A site that mixes arginines with small hydrophobic patches poses a chemical problem: a binder must pair up nonpolar surfaces while accommodating long, charged side chains that are costly to remove from water. The site here, built from strands and loops, lies on large ribosomal subunit protein bL25 from Chlamydia trachomatis serovar D, and the binder is a two-helix minibinder of 67 residues. All structures and outcomes are computed predictions, untested by experiment.

Target sequence: MELVVQSRETDKKSVIKKIRQQGGIPAVLYSGGKSLANIVVDARVFSKFLSTLESGALASTVFTLSYEGREIKALVKDIQYHVTTYDVIHLDFEELVDGRDVRLNIPIRCINTVDCVGVKLGGSLRQVIRCIRVVCKPKDIVPFLELDVQSLGLSQTLKLSDICIPEGIRPVTSLKEVAVTVARR

Starting binder: GEAEERFWLRILRLMRRQYNRLYEDYQYAREEGDFGQAYFLRQEMIDLARDIIELEEEFEEFRRRNQ

The predicted pose of the binder on its target:
Amino acid sequence: MELVVQSRETDKKSVIKKIRQQGGIPAVLYSGGKSLANIVVDARVFSKFLSTLESGALASTVFTLSYEGREIKALVKDIQYHVTTYDVIHLDFEELVDGRDVRLNIPIRCINTVDCVGVKLGGSLRQVIRCIRVVCKPKDIVPFLELDVQSLGLSQTLKLSDICIPEGIRPVTSLKEVAVTVARR
Amino acid sequence: GEAEERFWLRILRLMRRQYNRLYEDYQYAREEGDFGQAYFLRQEMIDLARDIIELEEEFEEFRRRNQ
Repeated sequence: MELVVQSRETDKKSVIKKIRQQGGIPAVLYSGGKSLANIVVDARVFSKFLSTLESGALASTVFTLSYEGREIKALVKDIQYHVTTYDVIHLDFEELVDGRDVRLNIPIRCINTVDCVGVKLGGSLRQVIRCIRVVCKPKDIVPFLELDVQSLGLSQTLKLSDICIPEGIRPVTSLKEVAVTVARR
Repeated sequence: GEAEERFWLRILRLMRRQYNRLYEDYQYAREEGDFGQAYFLRQEMIDLARDIIELEEEFEEFRRRNQ
């Protein structure tokens, strides 16, 4: 996801309030635990992107921040919402540094659900575990992991070990846990 | 049948256990000041809670049909 971002002063509440009034989200870009830049993200662009995301996918989305003529790859590290409007009011990004391990949650997407044996027999597909926590290099980040449910029958389960995990991604969650099942309707 | 009911109860138990696991991880993330992780865990908890409620409703309907 590409975002054009503007630099901003590290200023007090009055400037932050003005940024939000002008349709911006104040944000901070971090690298190595230190603040690298204070930036502004276009609220309309970011909100539109969020509306297209599957549940849980934000944490595994690699953003390309266009900042001062440079492109910086980052993950959303923190997000704050207004409690009543649910507008995004603040973002933290963590820079992705080549060769440095990153820890993130990657959502699990069930595929071939239309052809699922258990669903064809009238069952209901139920996902028990929706994300797993992994360690990988920035180059190996994927937005989701696929779990093929085609052969899954009524009252059967698939485990996290049944996920097709690309090379370079190391799960830190036990793969023996049940990920998905088909329950009788 | 009794076997089908046991399977439904097993699935509910697995989902509730996963919810509790997420809650423990959420509390740990908050205690450590990892508010980004806490936010993402809270979103997963909300989604799972919705699925648990749906499954509970389907299970009660199943039991009513098979009494």

Round 1 applies M15D/F62D to the starting design, the initial running best, and is predicted to impair binding. M15, on helix 1, lies against the target's R126 and V128, while F62, on helix 2, only grazes target R184. The variant cannot be placed reliably on the target. Trading nonpolar surface for charge may be the cost, but the two edits' effects cannot be separated.

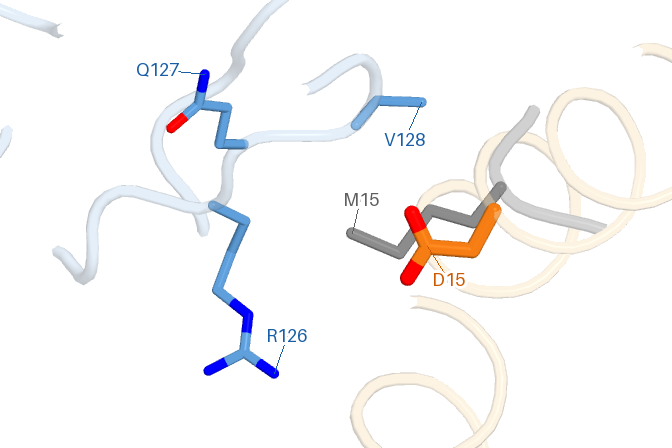
M15D is shown with the old side chain in gray, the new one in orange, and target R126, Q127 and V128 in blue. Dashes in these pictures mark polar contacts in a single prediction; a bond that most other predictions lack is treated as absent in the text.

Round 2 tries F7I, which leaves predicted binding about the same. Either side chain reaches from helix 1 to target S155. Binder R10 gains a hydrogen bond to that serine's backbone, while binder M15 and L55 lose their packing on the target. These changes may cancel, and the edit is not kept.

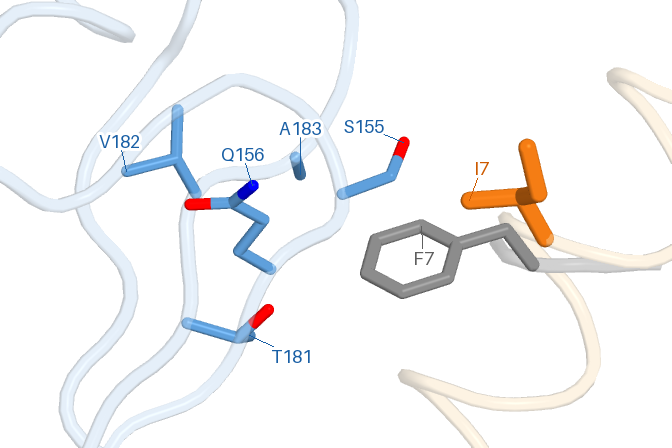
F7I is shown with target S155, Q156 and T181 to A183.

In round 3, D51Q is predicted to impair binding. D51, on helix 2, forms a salt bridge with target R130, and no dependable complex emerges with glutamine. An amide can hydrogen bond but is neutral, which suggests that the charge matters.

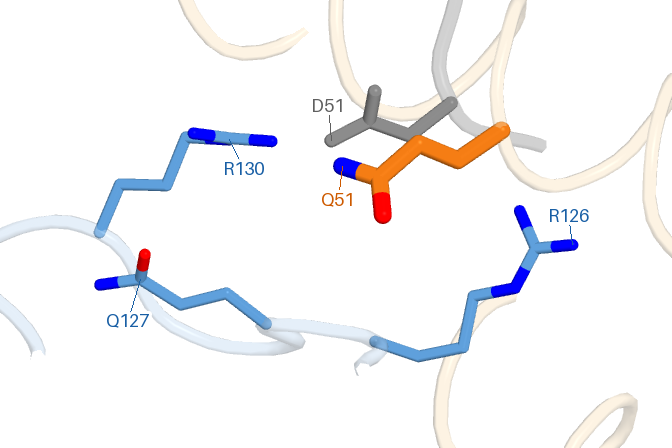
D51Q appears beside target R126, Q127 and R130.

Round 4, F7L/D51P, is also predicted to impair binding. The binder's placement becomes uncertain, so whether leucine retains the contact with target S155 is unknown. Proline removes the partner of target R130 and may distort helix 2, though neither edit is tested alone.

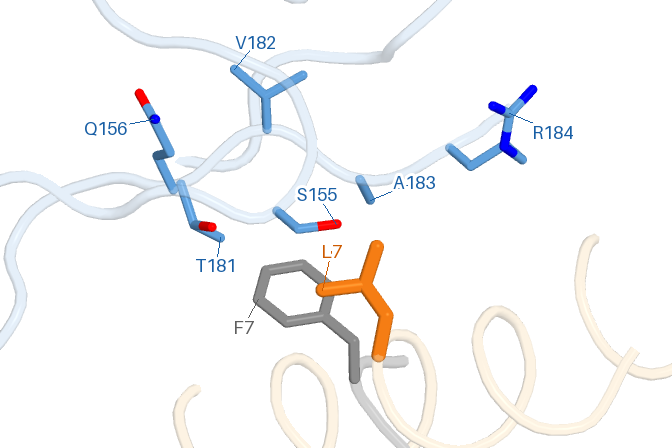
F7L is drawn with target S155, Q156 and T181 to R184.

E44R, in round 5, is predicted to impair binding. The helix 2 glutamate rests against target R130, and the arginine variant has no well-defined bound position. Repulsion between neighboring positive charges is a plausible reason.

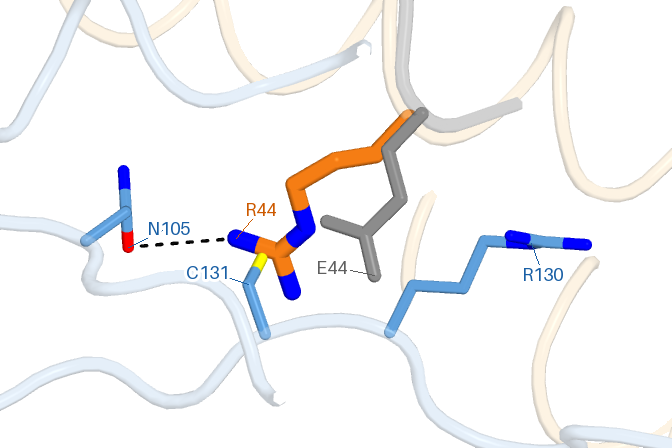
E44R is shown near target N105, R130 and C131.

Round 6 combines F35L/E44K, and the prediction is again impaired binding. F35, on helix 2, only brushes target D78, and the variant's contacts cannot be read with confidence. Lysine near target R130 would fit the same repulsion argument, although F35L may contribute.

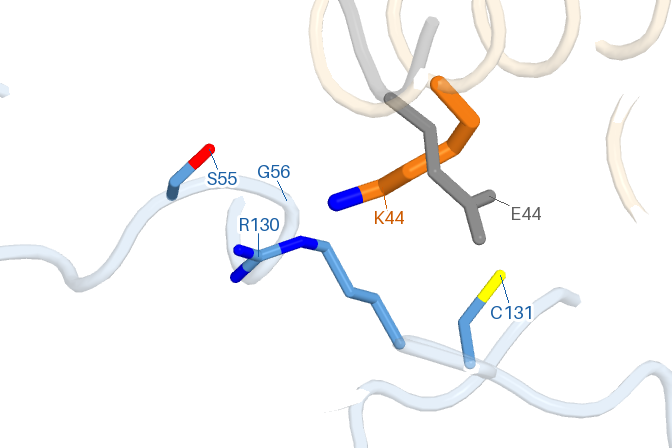
E44K appears with target S55, G56, R130 and C131.

In round 7, D51Y/F62D is predicted to impair binding, with no reliable complex to inspect. Tyrosine cannot replace the salt bridge to target R130, and aspartate removes the ring near target R184. Blame cannot be apportioned, but every variant lacking D51 so far fares worse. The starting design remains the running best.

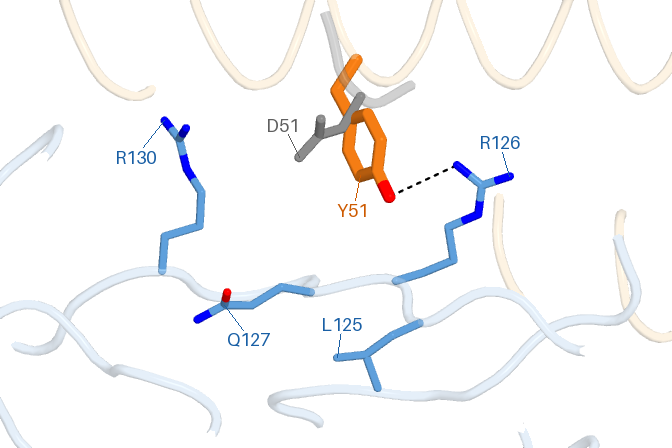
D51Y is drawn beside target L125 to Q127 and R130.

Round 8 makes I11T and is predicted to improve binding greatly. Threonine, like isoleucine, sits against target T181. Nearby on helix 1, F7 gains contact with target Q156 and T181, and W8 with target A183, although M15 loses target R126. A smaller side chain may let the helix settle closer to the strand, and its hydroxyl should suit a neighboring threonine. This variant becomes the running best.

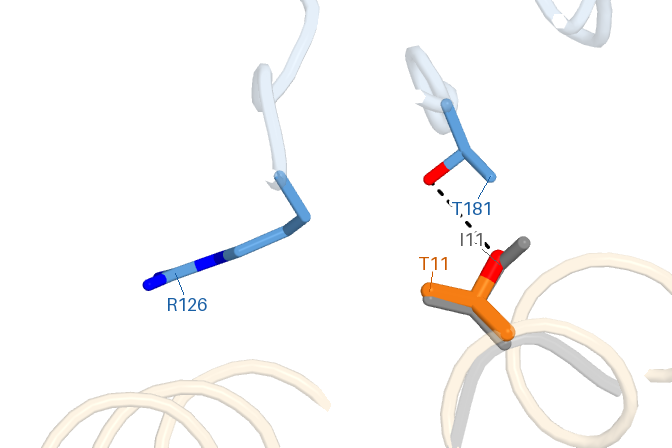
I11T is shown with target R126 and T181.

Round 9 adds F7N/F40Y, which is predicted to impair binding. F7 spans the target's S155 to T157 and T181 to A183, whereas asparagine touches only target S155 and R184, hydrogen bonding to both. On helix 2, tyrosine keeps F40's packing with target L58 and A59 and swaps packing on target V76 for a backbone hydrogen bond. Binder E4 also loses its salt bridge to target R184. The new hydrogen bonds may not repay the lost aromatic coverage, though neither edit is isolated. Both are dropped.

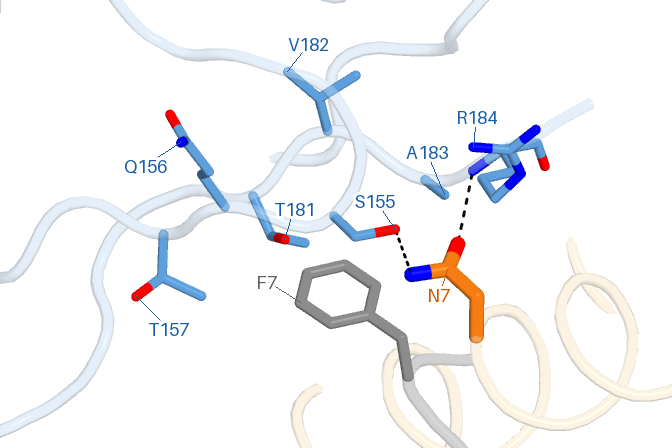
F7N appears among target S155 to T157 and T181 to R184.

For round 10, Q18R/F40H, the prediction is severely impaired binding. Q18, on helix 1, lies against target V128 and I129, and F40 against target L58, A59 and V76. The variant has no trustworthy placement. Putting a charge on one hydrophobic patch and a more polar ring on the other could each be costly.

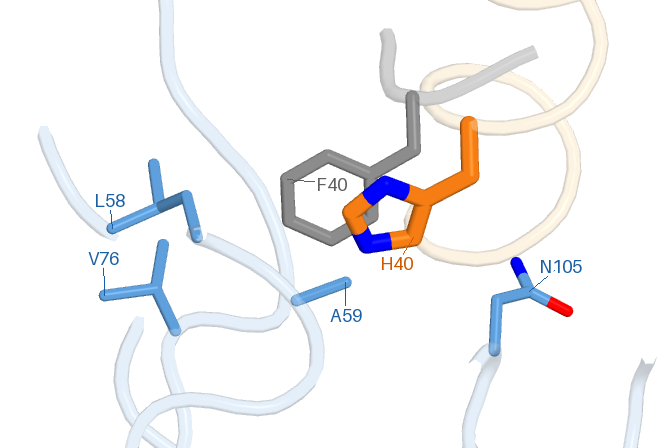
F40H is drawn with target L58, A59, V76 and N105.

Round 11 tests E54K, with little change in predicted binding. The helix 2 glutamate forms a salt bridge with target R126, while lysine finds no lasting partner. That bridge seems dispensable, perhaps because binder E58 also pairs with the same arginine. The running best keeps E54.

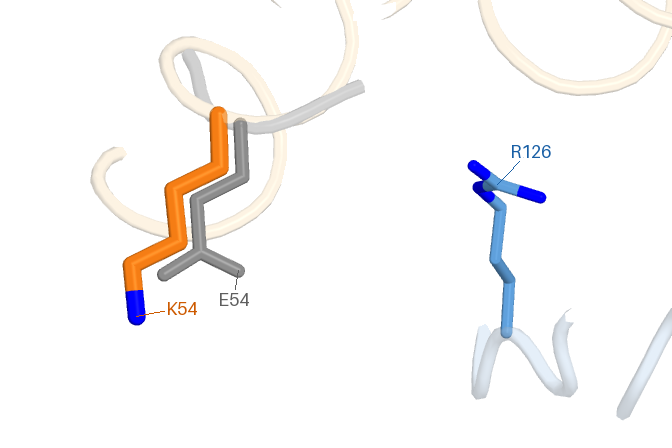
E54K is shown beside target R126.

In round 12, E4D is predicted to improve binding. Both acids, near the start of helix 1, lie against target R184 and form a salt bridge with it. Elsewhere, binder E58 gains a bridge to target R185. The shorter side chain may shift the fit around these arginines, though the local contacts do not explain the gain. E4D joins I11T in the running best.

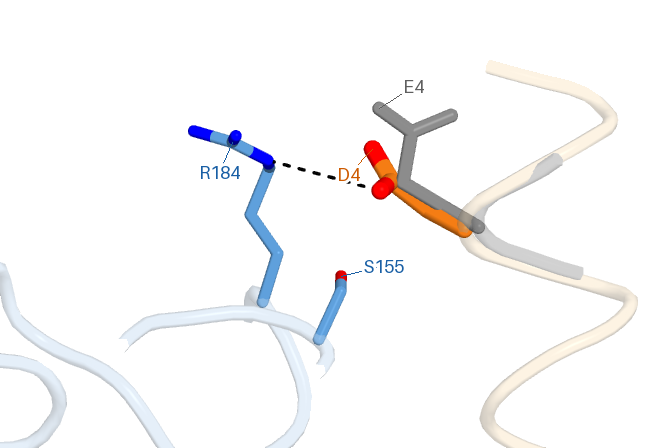
E4D appears with target S155 and R184.

E58V, in round 13, is predicted to impair binding sharply. From helix 2, E58 hydrogen bonds to target S124 and pairs with target R126 and R185, whereas valine holds no stable contact. Losses extend to the hydrogen bond between binder T11 and target T181, and to packing by binder W8 and E44. The glutamate therefore appears to help position both helices.

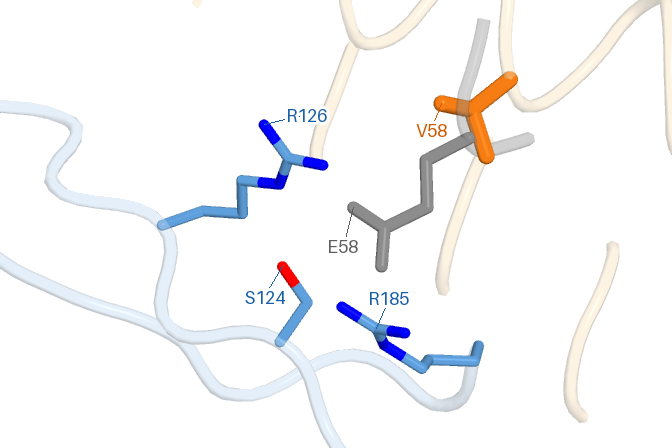
E58V is drawn with target S124, R126 and R185.

Round 14 brings Q18S, which is predicted to impair binding. Glutamine here contacts target I129, while serine instead touches target V128 and hydrogen bonds to its backbone. The new bond apparently does not compensate for the shorter reach, and Q18 stays.

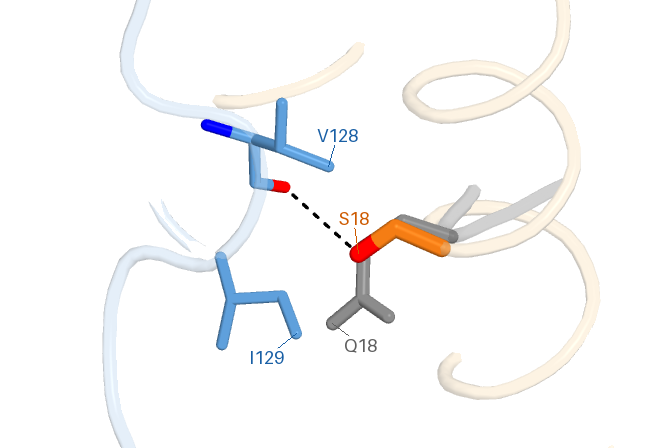
Q18S is shown near target V128 and I129.

With F62K in round 15, predicted binding is impaired. In the running best, the ring rests on target R185, and lysine offers a hydrogen bond to that residue's backbone instead. Binder W8 loses contact with target S124 and R184, and binder E58 loses its bond to that serine. An aromatic face probably suits these arginines better than another positive charge.

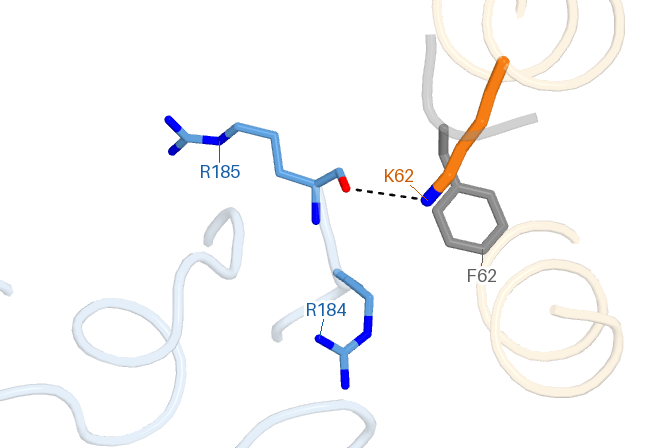
F62K appears beside target R184 and R185.

Round 16 pairs Y39N/L55A, both on helix 2, and is predicted to improve binding. Tyrosine packs with target I79 and Y81 and hydrogen bonds to the latter, while asparagine bonds to target D78. Alanine retains leucine's contact with target R126. Binder Q37 gains packing on target R133, and binder F40 trades target L58 for N105 and C131, although binder W8 loses packing on target R184 and R185. Smaller side chains may let helix 2 reseat, but the credit belongs to the pair, and both are kept.

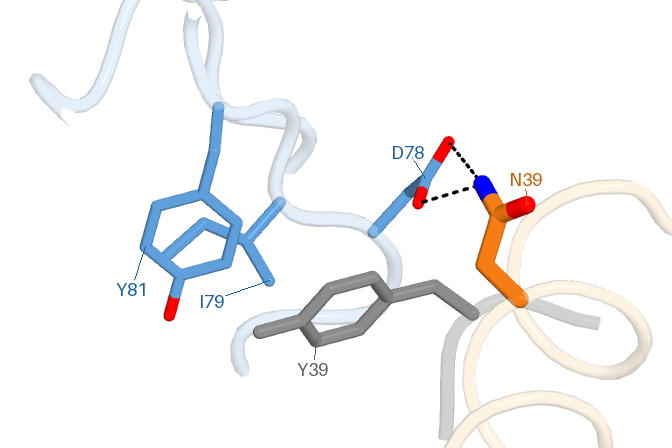
Y39N is drawn with target D78, I79 and Y81.

The best design overall carries E4D/I11T/Y39N/L55A. These edits are predicted to improve binding greatly over the start, and the interface is modelled with confidence.

Final binder: GEADERFWLRTLRLMRRQYNRLYEDYQYAREEGDFGQANFLRQEMIDLARDIIEAEEEFEEFRRRNQ

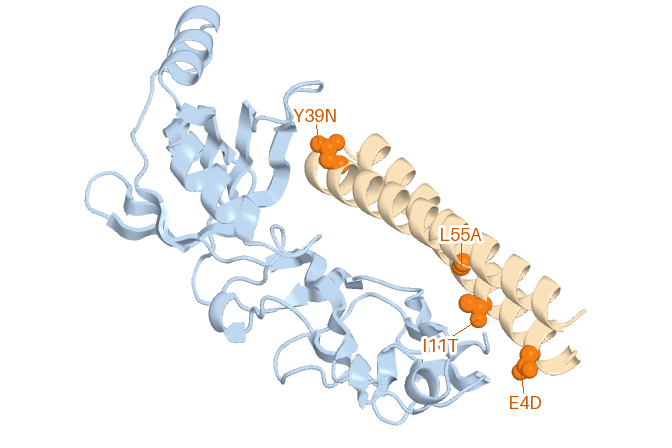
The final complex shows the target in pale blue, the binder in pale orange, and side chains that differ from the start as orange spheres.

The predictions favor a binder that meets this target's arginines with well-placed acids: D4 at target R184, D51 at target R130, and especially E58 at target R126 and R185. They also favor aromatic rings, with F7 across the target strands holding S155 and T181, and F62 on the terminal arginines. Binder F40 looks worth keeping too, although it is changed only alongside other edits. Elsewhere on the binder, they prefer a small threonine at 11, glutamine's reach at 18, and the smaller pair N39 and A55. They disfavor positive charge at binder position 44, lysine at 62, loss of the acid at 51 or 58, and giving up established packing at 7, 18 or 62 for new hydrogen bonds.